Nanobody design against a cyanobacterial DUF6876 protein

The target is a DUF6876 domain-containing protein from Cyanobacteriota, possibly just one domain of it.

Target sequence: MELTQVDIDQCTRTQKTYVHRLGIAETYAHRVGITEIHYTEGVHLVATKGKAFWLLAAILSYQNSPVIKQTELKDFQLWELNVSENKTAVLTCRIDDDLPPLISQKIAITDFPLPYLRLIYFSDVLRLFSECK

The binder is a nanobody, numbered sequentially rather than by an antibody scheme. Starting sequence: EVQLVESGGGLVQPGGSLRLSCAASDYTFSIPLMGWYRQAPGKGREFVAAILLSGSTYYADSVKGRFTISRDNSKNTVYLQMNSLRAEDTAVYYCAAKDRSRPGSAYWGQGTQVTVSS

Modelled complex:
């Protein structure tokens, strides 16, 4: 069954976490730094039901970047995916809703089933917005 | 709970200056973002400036170069130095403290009136 907004909105608690890791070749190439990202049960639902493990990989790919390591993004990251009618998307990361994004990545095509997704990364766990209380 | 009290508003001529203060209580300076917003009559509340724990600052385009935000951790206080004031700066100015565990939520002060008029 395809991911719905109701599925996301019902995710309001976190009982266990999951891990997404770089592949062996990528891990070896990095030598040092962040090679995995931990995420909530709600994010796991999005990744599986929304076919969005690519999004976890994209977010992980930024974690060793200067834009994250040298700014307040190292402590708190607000990630947003906006999907257009024509199935292009923009992935952004910012420190706060009222501040401009520090990361903006165009995505040429995605089959992500919803027009919008918001994730928050802090305390080393990626969470859905609905799970942050 | 976090409590914020603004002060320093008033009536000032165009081209003049004011310094707003926001004293915070019942929290630590670990709150990641503090800022200033304003609301003019008949308009929505708009972002003015923010300062992060690191000291990094952000400004709305309409105030950039004229306003300076700062914080004094020893007094639990954030400031907004407003220079070269214009009639369009007339508004109630609100201090905000944002709890990042509740994105989109903020603690707000009561507001302080700034009026720029001849």
């Amino acid at each position: 069954m395809e991911l719905t907004q109701v599925d996301i909105d019902q995710c309001t608690r976190t009982q266990k976490t999951y891990v997404h890791r770089l592949g062996i070749a990528e891990t070896y190439a990095h030598r040092v730094g962040i090679t995995e990202i931990h995420y909530t049960e709600g994010v796991h639902l999005v990744a599986t039901k929304g076919k969005a493990f690519w999004l976890l990989a994209a977010i992980l790919s930024y974690q060793n970047s200067p834009v994250i390591k040298q700014t307040e993004l190292k402590d708190f990251q607000l990630w947003e995916l906006n999907v257009s009618e024509n199935k292009t998307a923009v992935l952004t990361c910012r420190i706060d809703d009222d501040l401009p994004p520090l990361i903006s990545q165009k995505i040429a095509i995605t089959d992500f089933p919803l027009p919008y997704l918001r994730l928050i990364y802090f305390s080393d766990v990626l969470r859905l917005f609905s799970e942050c209380k | 709970e976090v409590q914020l009290v603004e002060s320093g508003g008033g009536l000032v001529q165009p081209g003049g200056s004011l310094r707003l203060s926001c004293a915070a209580s019942d929290y630590t300076f670990s709150i990641p973002l503090m800022g200033w917003y304003r609301q003019a009559p008949g308009k929505g509340r708009e972002f003015v400036a923010a300062i992060l724990l690191s000291g990094s600052t952000y400004y709305a385009d309409s105030v950039k170069g004229r306003f300076t935000i700062s914080r004094d951790n020893s007094k639990n206080t954030v400031y907004l130095q407003m220079n070269s004031l214009r009639a369009e700066d007339t508004a109630v100015y609100y201090c905000a403290a944002k709890d990042r565990s509740r994105p989109g939520s903020a603690y707000w002060g009561q507001g302080t009136q700034v009026t720029v008029s001849s």

The site combines acidic target residues (E72, D96, D98) with hydrophobic ones (F76, I95, L99, I120), mostly in loops. All three CDRs reach it, as do the binder's framework residues Y37 and F47. Every structure and binding outcome here is computed, not measured. Each candidate is built on and compared with the template, the best design so far.

1. S54N+S101V. In CDR2, S54 hydrogen-bonds to target E72, while S101 in CDR3 has no steady partner. The pair is predicted to make binding weaker. N54 keeps the hydrogen bond and V101 meets target F76 and F122, but the pose shifts. Binder K98 stops packing against D96, and binder P103 leaves I120, which may outweigh the additions.

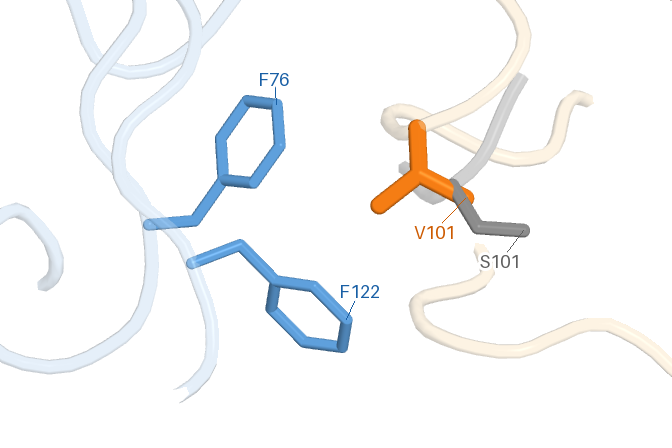
S101V beside target F76 and F122, with the old side chain gray, the new one orange and target residues blue. Throughout, dashed lines are the polar contacts of just the one model drawn; the text follows the consensus of the predictions, so the two can differ.

2. R100I+S101Y. In CDR3, R100 lies against target F76 and S101 is free. The read is a probable loss in predicted affinity. I100 stays on F76, while Y101 only grazes target F122, so the added hydrophobic bulk seems to find little to bury against.

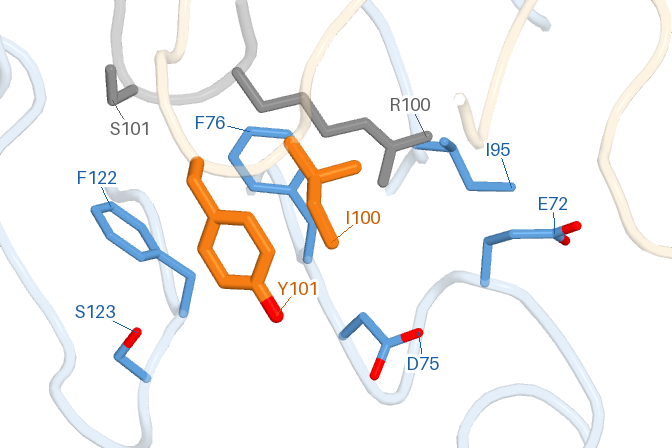
R100I+S101Y with target F76, I95 and F122.

3. L33F+L53K. L33 in CDR1 rests on target D96 and L99, and L53 in CDR2 makes no lasting contact. On this prediction, the pair would make binding stronger, and it becomes the template. F33 keeps the same partners, and K53 brushes target E72. Trading an idle leucine for a positive charge near an acid plausibly helps, though neither substitution is tested alone.

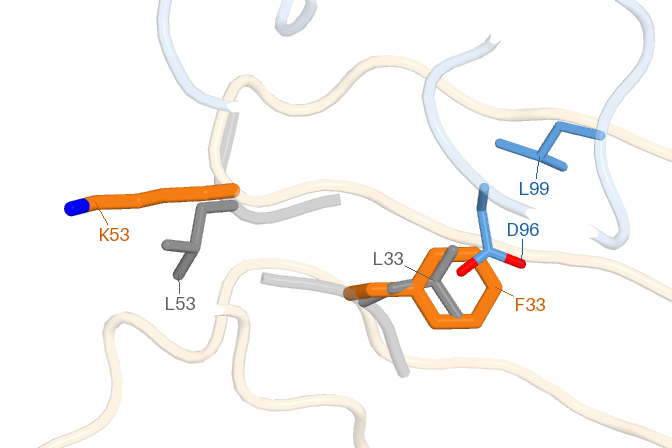
L33F+L53K, shown with target D96 and L99.

4. R100A+P103F. In this template, R100 touches target F76 and hydrogen-bonds to the I95 backbone. P103, also in CDR3, sits against target F76, I120, F122 and C132. The substitutions make modelled binding weaker. F103 adds target F129 to the proline's partners, but A100 has no steady contact. The larger ring apparently does not repay what the arginine supplied.

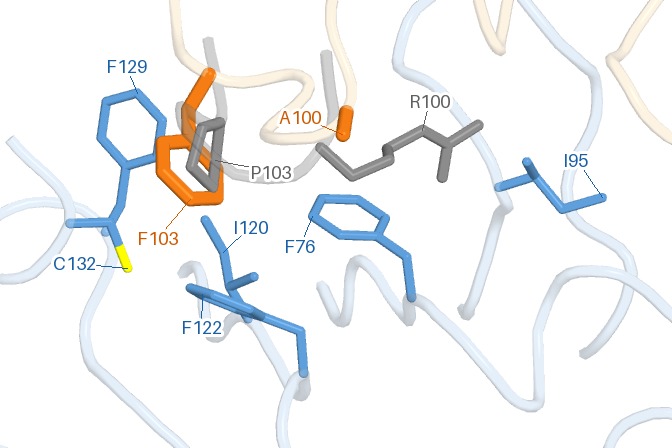
R100A+P103F among target F76, I95, I120, F122, F129 and C132.

5. L52F+R100I. L52 in CDR2 lies against target E72 and I95, and R100 engages F76 and the I95 backbone. The prediction points to a probable loss in affinity. F52 also reaches target L99 and I100 retains F76, but the backbone hydrogen bond goes and binder P103 loses F122. Those losses may explain the drop.

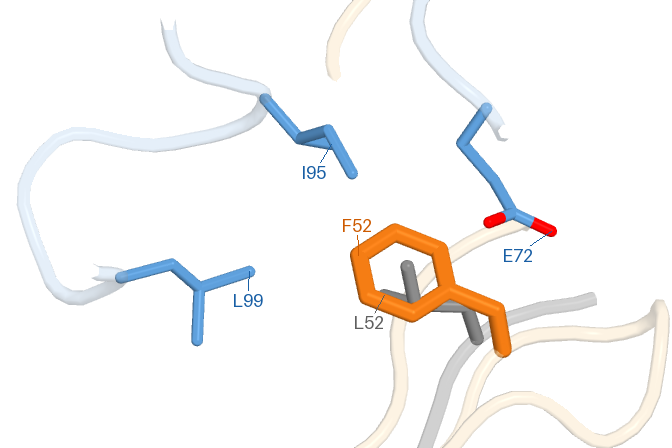
L52F beside target E72, I95 and L99.

6. P32L+R100A+P103F. P32 in CDR1 has no steady partner, R100 holds target F76 and I95, and P103 meets the hydrophobic patch around I120. On this prediction, binding would be stronger, and all three substitutions enter the template. L32 settles against target F76 and I95, A100 against F76 and F122, and F103 against R13, I120, F122, R127 and C132. Only P32L separates this from candidate 4, so it accounts for the turnaround in this background. The leucine probably covers surface that the arginine vacates, letting CDR3 seat differently.

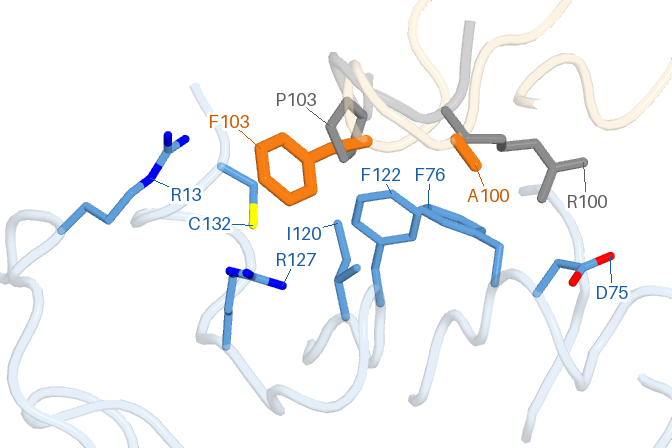
R100A+P103F with target R13, F76, I120, F122, R127 and C132.

7. F33L+S54R+Y58K. F33 touches target D96 and L99. In CDR2, S54 hydrogen-bonds to E72, and Y58 rests on L99 and P100. The set makes predicted binding stronger and is carried forward. R54 runs along target Q70, T71 and E72, bonding to the K69 backbone and keeping its own backbone bond to E72. The restored L33 retains D96, K58 retains L99, and binder K98 packs more closely with D96. The arginine's reach and the extra positive charge near an acidic surface are plausible causes, but the credit cannot be divided.

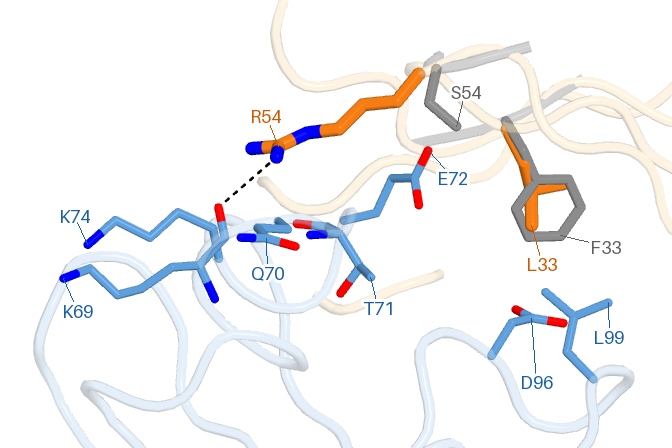
S54R+F33L with target K69, Q70, T71, E72, D96 and L99.

8. L52F+F103R. L52 now contacts target E72 and L99, while F103 occupies the patch between R13, F122 and R127. The read is a probable large loss in computed affinity. No reliable pose emerges, so there are no new contacts to interpret. An arginine could be repelled by the target's arginines, and F52 could crowd CDR2.

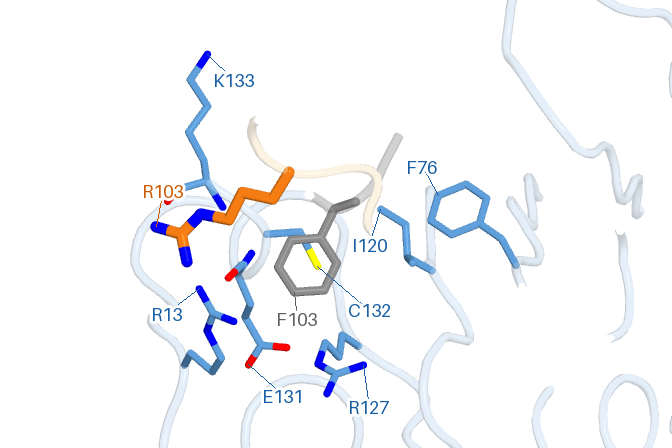
F103R laid onto the template's pose, near target R13, I120, R127 and C132.

9. A100L+F103Y. A100 touches target F76 and F122, and F103 spans R13, I120, F122, R127 and C132. On this prediction, the pair would make binding much weaker. L100 keeps the alanine's partners. Y103 hydrogen-bonds to R13 but leaves I120 and R127, and binder K98 loses its salt bridge to D98. The extra bulk may nudge CDR3 out of place.

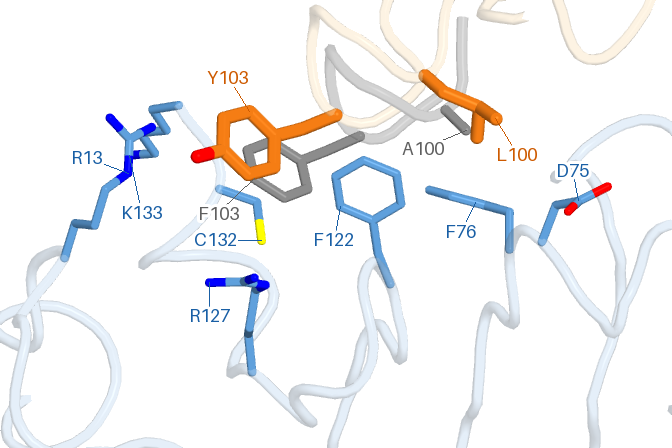
A100L+F103Y with target R13, F76, F122, R127 and C132.

10. R54L+F103G. R54 follows the target from K69 to E72, and F103 covers the I120 patch. Together the substitutions make modelled binding much weaker. L54 holds T71 and E72 but gives up K69 and Q70, G103 scarcely reaches the patch, and binder F47 loses L99. Shrinking both side chains likely loosens both ends of the interface.

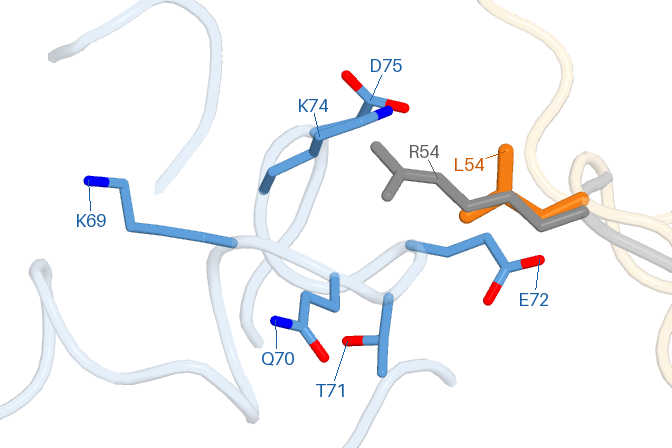
R54L beside target K69, Q70, T71 and E72.

11. L32I+R54N+K98Y. L32 sits on target F76 and I95, R54 lies along K69 to E72, and K98 in CDR3 forms salt bridges with D96 and D98. The likely result is a large loss in predicted affinity. The nanobody adopts a different pose, with I32 and N54 near target C132. Y98 meets F76, L78 and D96 and hydrogen-bonds to D97. Removing positive charges may release the original orientation.

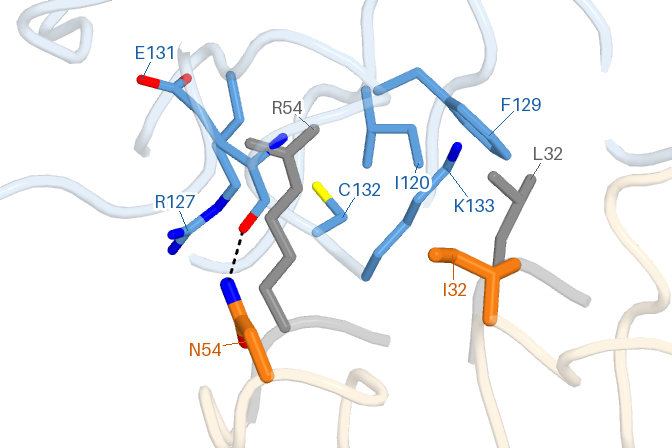
R54N+L32I with the old binder laid onto the new pose, near target F129, E131, C132 and K133.

12. L32I+L33F+S101H. L32 contacts target F76 and I95, L33 contacts D96, and S101 now touches F122. On this prediction, binding would be much weaker. F33 and H101 keep those partners, but I32 loses I95, perhaps because it branches closer to the backbone. Binder F103 leaves F122, and the salt bridge to target D75 passes from K53 to R54. These modest changes do not fully explain so large a drop.

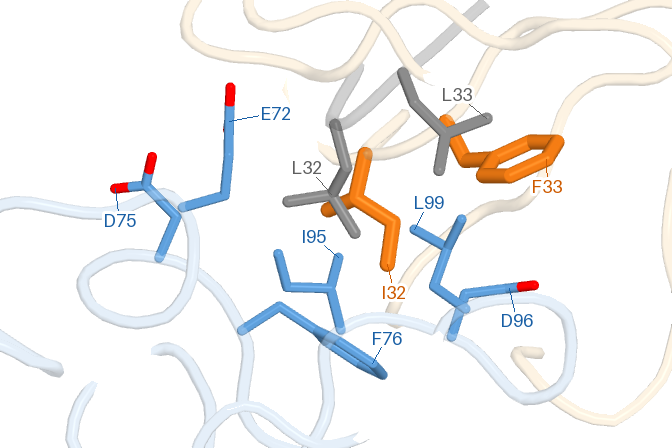
L32I+L33F with target F76, I95, D96 and L99.

13. L52H+R54F+S101V. L52 touches target E72 and L99, R54 follows K69 to E72, and S101 meets F122. The set is expected to make binding much weaker. The model cannot place the nanobody with confidence, leaving the cause uncertain. Phenylalanine lacks the arginine's charge and side-chain hydrogen bonding, and histidine may fit poorly against L99.

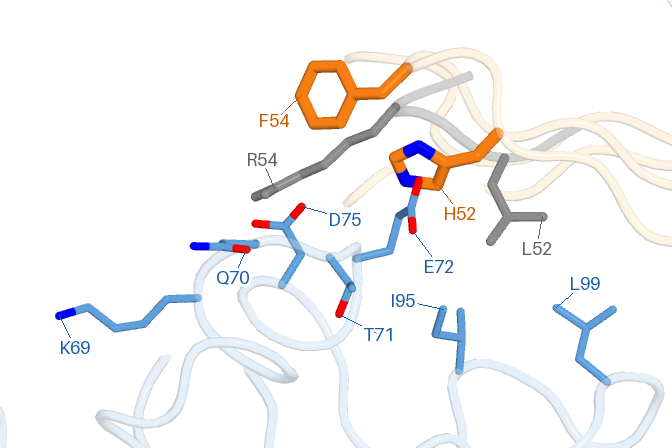
R54F+L52H laid onto the template's pose, with target K69, Q70, T71, E72 and L99.

14. L32I+K53H+K98R. L32 rests on target F76 and I95. K53 makes a backbone hydrogen bond to E72 and a salt bridge to D75, while K98 pairs with D96 and D98. The read is a probable large loss in modelled affinity. No dependable pose appears. A mostly neutral histidine would likely forfeit the D75 pairing, and arginine keeps the charge at 98 but changes its shape. Either could contribute, as could I32.

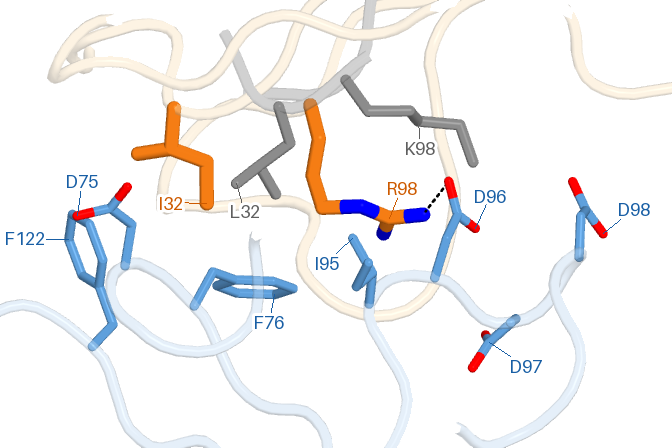
K98R+L32I with target F76, I95, D96 and D98.

15. L32Y+R54S. L32 covers target F76 and I95, and R54 extends along K69 to E72. On this prediction, the pair would make binding weaker. Y32 keeps both partners and adds a hydrogen bond to D96. S54 bonds only to E72, and neighbouring K53 loses its E72 backbone bond and D75 salt bridge. The looser CDR2 probably costs more than the tyrosine adds.

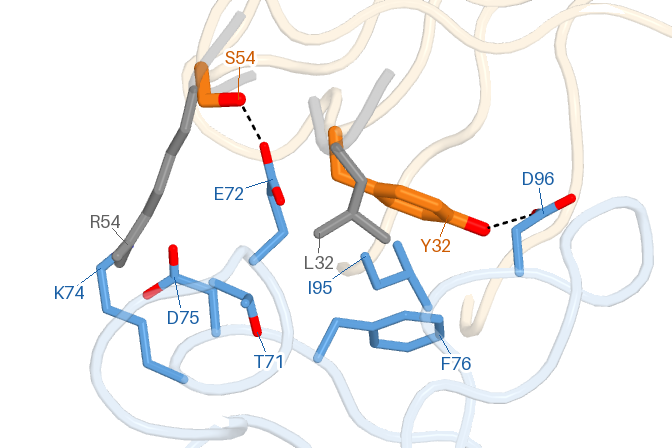
L32Y+R54S with target T71, E72, D75, F76, I95 and D96.

Candidate 7 is the best design overall, with a confidently modelled interface and far better predicted binding than the start. It carries P32L+L53K+S54R+Y58K+R100A+P103F.

Final sequence: EVQLVESGGGLVQPGGSLRLSCAASDYTFSILLMGWYRQAPGKGREFVAAILKRGSTKYADSVKGRFTISRDNSKNTVYLQMNSLRAEDTAVYYCAAKDASRFGSAYWGQGTQVTVSS

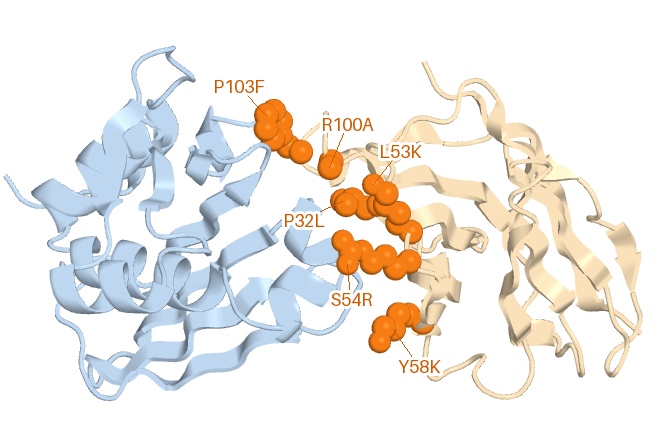
The final complex, with the target pale blue, the binder pale orange and side chains that differ from the start as orange spheres.

The predictions favor hydrophobic cover for the target's F76 and F122 surface. That means leucine at binder position 32 against F76 and I95, together with small residues at 100 and 101 and phenylalanine at 103 against I120 and F122. Leucine 32 has the clearest support, since the alanine and phenylalanine pair fares worse without it.

Along the acidic and polar surface, they favor long, positive side chains: binder K53 at target D75, R54 along K69 to E72, and K98 between D96 and D98. Binder L33, Y37, F47, L52 and K58 complete the contact around target D96, D98 and L99.

The predictions argue against isoleucine at 32, rings at 52, extra bulk at 100 or 101, and replacing K53, R54, K98 or F103. These changes all come in combinations, so each warning is an inference.